Binder mutations against an OmpR/PhoB-type domain

The binder covered a largely helical surface of an OmpR/PhoB-type domain-containing protein from Chloroflexota, where tryptophans and aliphatic side chains lay among arginines, a glutamate and adjoining loops. It was a minibinder of 74 residues. All structures and outcomes described here were predicted by computation, and none was measured.

Target sequence: MTTAPHAIRFDPATGSLHVDGRSTLLTGIEKRLVALFFERLGEAVTHQEIRQKIWGESWSGGDEALRVAINRLRKKFEGNQRKPEILVSVRGVGYRMVGYISR

Starting binder: DEEEEEESEESIIETLRALMEQLEKNPSDDEIEFAEEFVEYPLEEYKNMSPELRELLKRARKMIERIRRRRRRQ

A model of the two together, with the target as the first chain:
Amino acid sequence: MTTAPHAIRFDPATGSLHVDGRSTLLTGIEKRLVALFFERLGEAVTHQEIRQKIWGESWSGGDEALRVAINRLRKKFEGNQRKPEILVSVRGVGYRMVGYISR
Amino acid sequence: DEEEEEESEESIIETLRALMEQLEKNPSDDEIEFAEEFVEYPLEEYKNMSPELRELLKRARKMIERIRRRRRRQ
């Protein structure tokens, strides 16, 4: 309840993400994930939507690749990746990105 | 608070096989890097994995090594 909202900024042209003023280096898969979450900022994106967007409609794997990708992102910008405040799970649904857009 | 679902060994194996199929299709550098991370974390951190999972992970690791070696020589 006492946690302030985080300031986030994403530049889709360069793939640059800033969290609370700190620049975060992203890989290709990570850039695609962040772009998707920013397009849908504050909204839950389902596991299936994310898998299809990132790995394609022919993807035959389960959710484990997504879990790994989310964990990689969390390690880069969450203060405590066990209690994420920016990239949060929506149980049984998927994930959403939370924060306010800074300039 | 939120909770994430735990993945079974069967789910990990399913995902690993899908990643290996992607590696056979002229993967991008990003796909190779991701697959390598996916393979190495369990091999380093899982103490009680089944022989099936361990062997599949080792096979995937060799596949990645072959791809990287081939691209270095090209």

The starting binder served as the first working design, the one from which each mutant was made and against which it was ranked. Its helix 1 lay against target W59, while helix 2 ran from target G28 to R72. Below, residues belong to the binder unless assigned to the target.

The first mutant was Q22Y/E31I. Q22 in helix 1 had rested on target W59, and E31 in helix 2 had no steady partner. The pair ranked about the same and was not kept. Y22 stayed on target W59 and I31 reached target W55, without a net benefit.

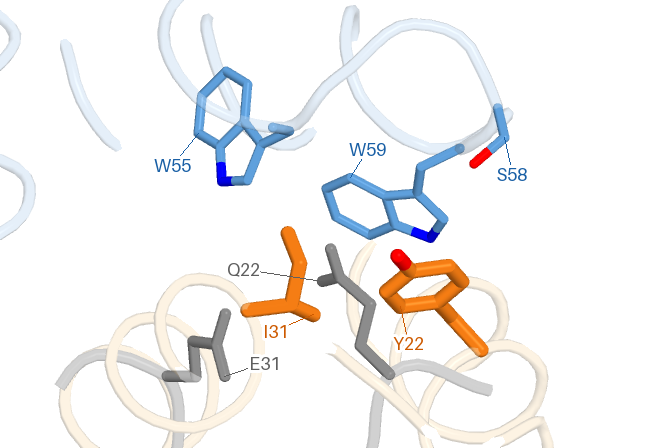
Q22Y/E31I beside target W55, S58 and W59, with old side chains in gray, new ones in orange and target residues in blue. Each close-up shows one of several predicted models, with close polar atoms joined by dashes; some don't hold up in repeat predictions, and the text doesn't count them.

E37Q removed the charge from a helix 2 glutamate that had lain against target R72 in a salt bridge. It ranked lower. The mutant could not be placed reliably on the target, suggesting that a neutral amide was a poor substitute for an acid near this arginine.

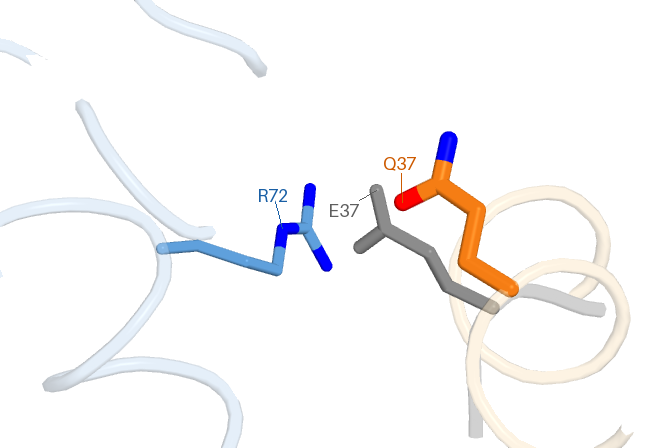
E37Q overlaid on the earlier design's pose, with target R72.

Q22Y alone put an aromatic ring where glutamine had touched target W59. This mutant ranked lower, and its placement was uncertain. Since the same mutation had broken even alongside E31I, the isoleucine had probably offset a cost of the tyrosine.

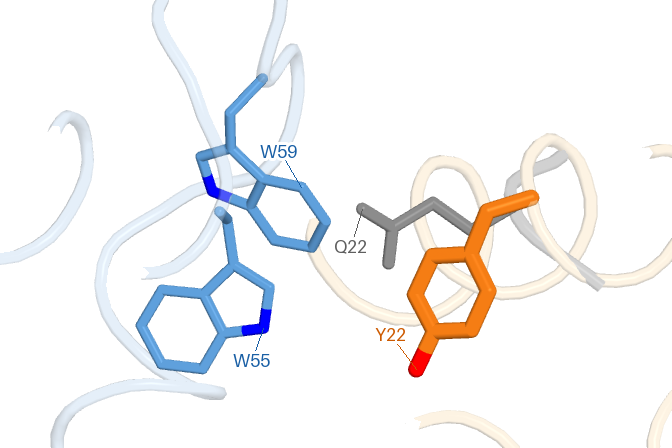
Q22Y overlaid on the earlier design's pose, with target W55 and W59.

S11I/S28D/E31I changed positions in helix 1, the connecting loop and helix 2, none of which had steadily touched the target. The mutant ranked higher and became the working design. In a shifted pose, I11 lay against target E64, D28 formed a salt bridge with target R32, and I31 met target W55. E21 and Q22 also gained hydrogen bonds, though E4 lost one. Covering a tryptophan and pairing an arginine were both plausible benefits, but no single mutation could be credited.

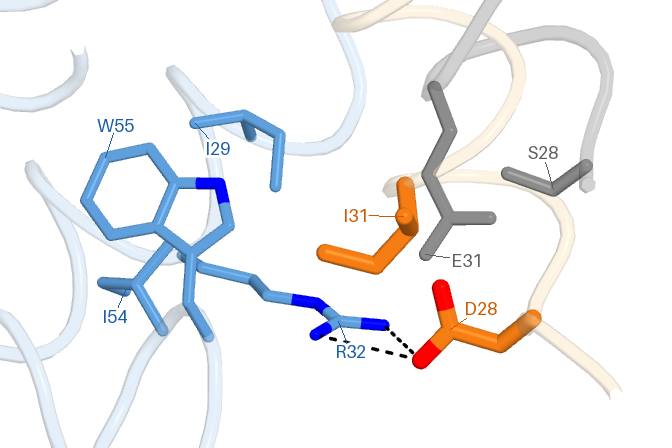
E31I and S28D with target I29, R32, I54 and W55.

Next came A18H/F34M/E37S. A18 had touched target W59, F34 in helix 2 had nestled among target I29, W55, A65, V68 and A69, and E37 by then only grazed target T27 and R72. The ranking was far lower, and no dependable pose emerged. Losing the ring from that hydrophobic patch was a likely cause, although the bulkier histidine or the missing acid could have contributed.

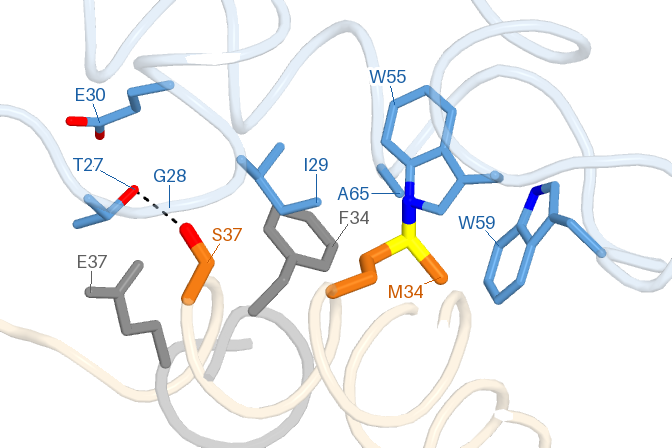
F34M and E37S with target T27, G28, I29, E30, W55, W59 and A65.

D28Y replaced the loop aspartate that had paired with target R32. It ranked lower. Y28 hydrogen-bonded to the backbone of target W55, but the binder moved and the hydrogen bonds of E21 and Q22 were lost. The salt bridge had probably helped hold the earlier arrangement.

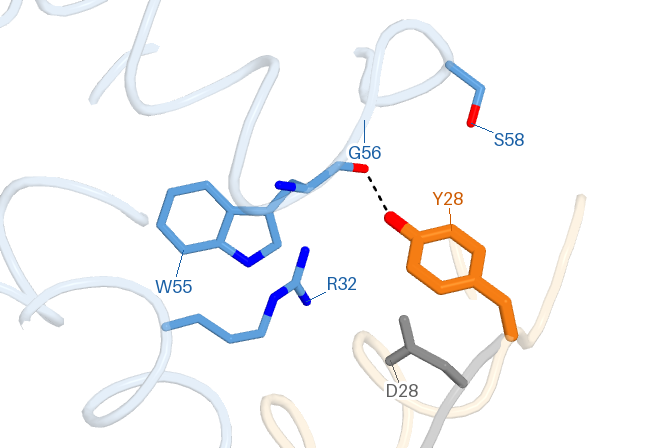
D28Y with target R32, W55, G56 and S58.

In E5K/D30H/I31N, the loop residue E5 had lacked a steady contact, D30 in helix 2 had sat against target G28 and I29 while pairing with target R32, and I31 had covered target W55. This combination ranked far lower and gave no trustworthy pose. Giving up a charge pair and a hydrophobic contact together may have been responsible.

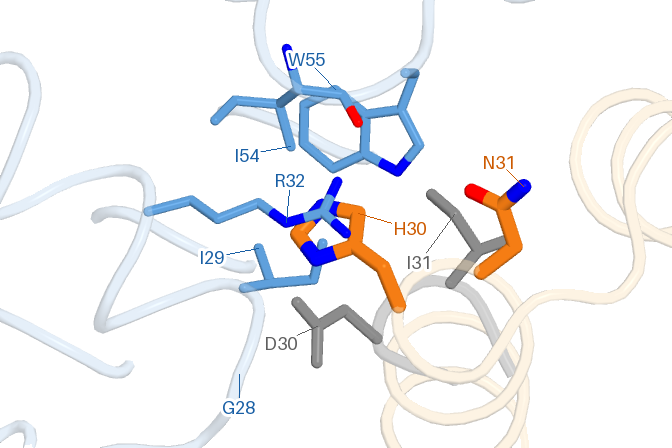
D30H and I31N overlaid on the earlier design's pose, with target G28, I29, R32, I54 and W55.

L19E/D30R/F34Y altered a helix 1 leucine on target W59, an acid paired with target R32, and the ring in the hydrophobic patch. The result ranked lower. E19 still touched target W59, but the pose shifted, R30 bonded to the backbone of target K53, and Y34 did not reach target V68 or A69. D28 also lost its salt bridge. Repulsion between arginines or added polarity on nonpolar surfaces could each have accounted for the decline.

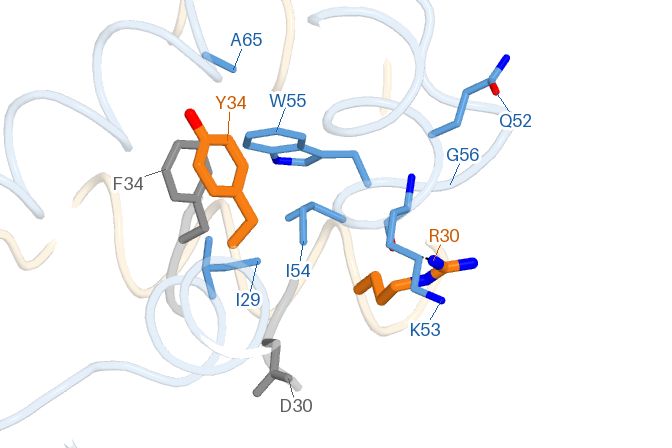
F34Y and D30R with target I29, Q52, K53, I54, W55, G56 and A65.

E33T shortened a helix 2 residue that had leaned on target T27 and hydrogen-bonded to the backbone of target G28. The mutant ranked lower. T33 found no lasting contact and the binder shifted, so threonine seemed too short to secure this edge of the site.

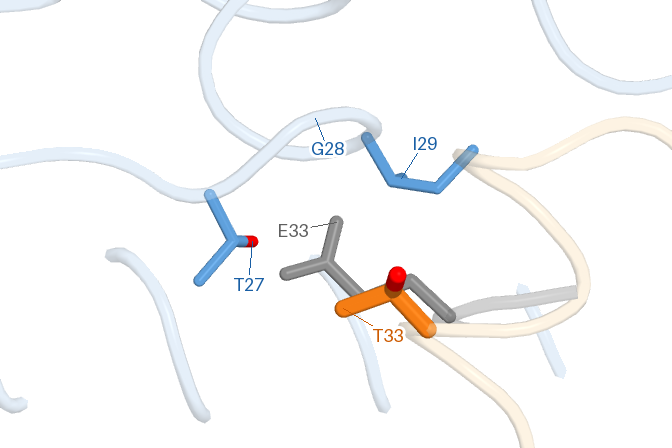
E33T with target T27, G28 and I29.

F38Y added a hydroxyl to a helix 2 ring that had rested on target V68. It ranked far higher and was carried forward as the working design. Y38 kept that contact and also lay against target E64. Tyrosine may have suited a boundary between nonpolar and charged surface, although no new hydrogen bond appeared to explain so large a gain.

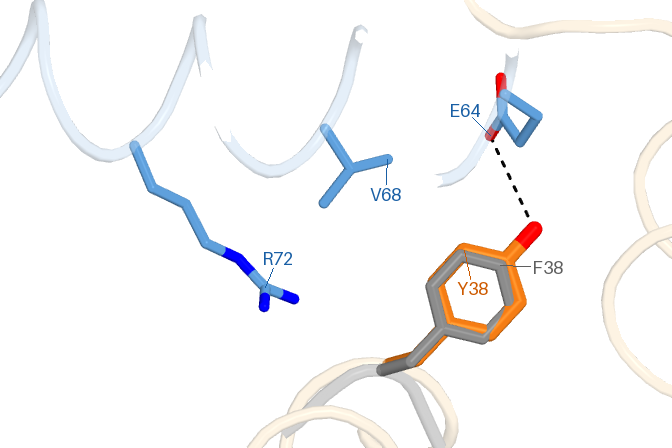
F38Y with target E64, V68 and R72.

K25R exchanged a loop lysine that had only brushed target S58. The ranking was essentially unchanged, and lysine stayed. R25 made a hydrogen bond to that serine, but at the rim such a bond perhaps offered little over one to water.

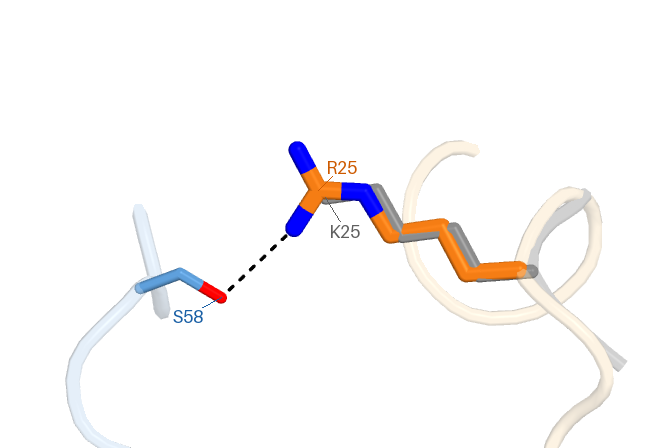
K25R with target S58.

E21D/F34I shortened the helix 1 glutamate bonded to target S60 and replaced the ring in the hydrophobic patch with a branched chain. Far lower in rank, the mutant had no reliable placement. Isoleucine probably could not span the patch as phenylalanine had, though the reduced reach of D21 may also have mattered.

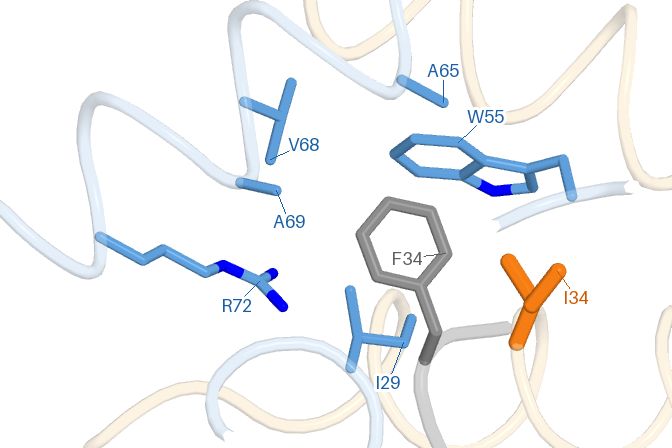
F34I with target I29, W55, A65, V68, A69 and R72.

E37D trimmed a glutamate that, in this working design, had held target R72 through a salt bridge and a backbone hydrogen bond. It ranked about level and was not adopted. D37 made only glancing contact with target T27 and R72. Taken with E37Q in the starting binder, this suggested that nearby negative charge mattered more than a precise salt bridge.

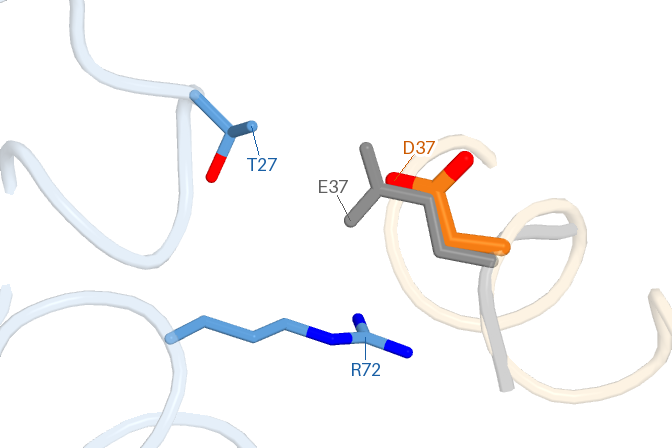
E37D with target T27 and R72.

I31K/Y38E put charges where isoleucine had touched target W55 and tyrosine had touched target E64 and V68. The pair ranked far lower. K31 still lay on target W55 and E38 paired with target R72, but the binder moved and D28 parted from target R32. The new salt bridge apparently could not repay the lost nonpolar character and disturbed contacts.

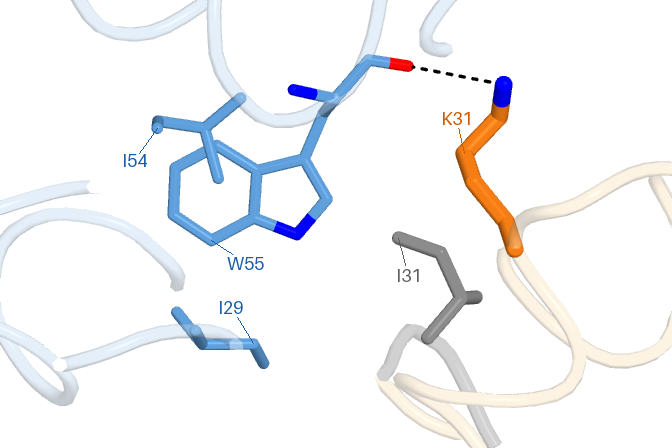
I31K with target I29, I54 and W55.

I31L changed the branching of the side chain on target W55. It ranked much the same, so isoleucine remained. L31 only skimmed target I29 and W55, and Q22 slipped off target W59, which implied some tolerance for looser packing while the residue stayed hydrophobic.

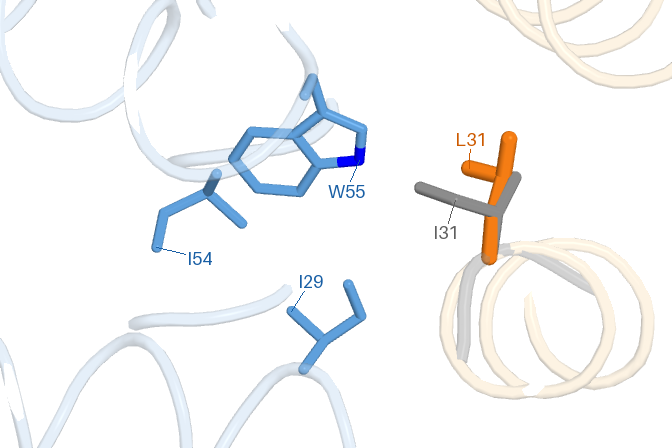
I31L with target I29, I54 and W55.

D1S/I32V changed the N-terminal aspartate, which had grazed target R91, and a helix 2 isoleucine with no steady target contact. This mutant ranked higher and became the working design. Neither new residue consistently touched the target, so the contacts did not explain the gain.

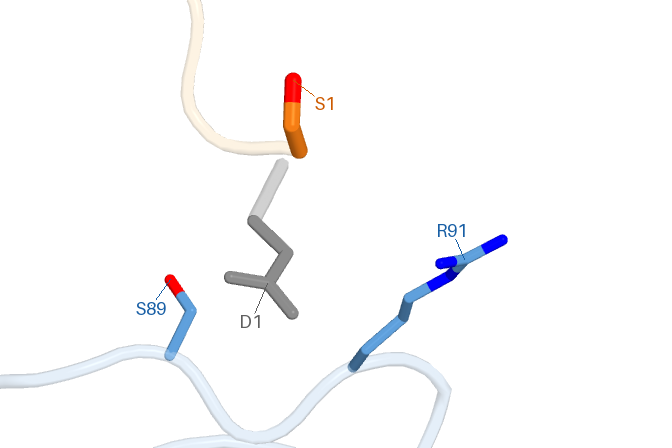
D1S with target S89 and R91.

That design was the best overall, carrying D1S/S11I/S28D/E31I/I32V/F38Y. It ranked far higher than the starting binder, and its interface was predicted with confidence.

Final binder: SEEEEEESEEIIIETLRALMEQLEKNPDDDIVEFAEEYVEYPLEEYKNMSPELRELLKRARKMIERIRRRRRRQ

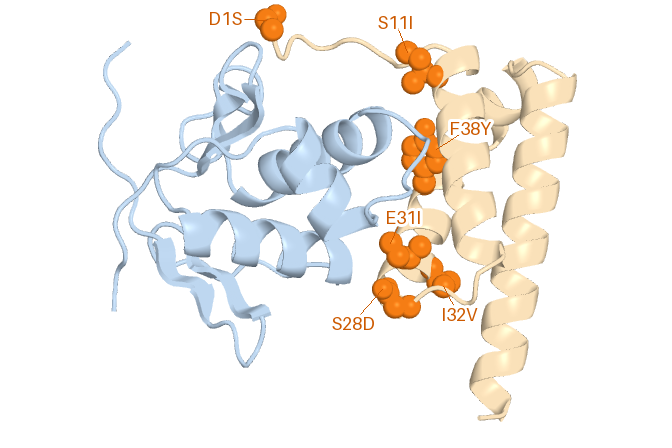
The final complex, with the target in pale blue, the binder in pale orange and side chains that differ from the start as orange spheres.

The predictions favored a nonpolar center on helix 2: phenylalanine at 34 across target I29, W55, A65, V68 and A69, isoleucine or leucine at 31 by target W55, and tyrosine at 38 on target E64 and V68. Tyrosine was the clearest single gain, whereas the case for F34 rested on combined mutations. Around this center they favored acids, with D28 and D30 facing target R32, E33 long enough to reach the backbone of target G28, and either acid at 37 near target R72. Helix 1 completed the modelled interface, with I11 and T15 on target E64, A18, L19 and Q22 on target W59, and E21 bonded to target S60. The changes to avoid, by these predictions, were removing the acids around the center, placing tyrosine at 22 on its own and, on the evidence of combined mutants, replacing F34, making 31 polar or putting a charge at 38.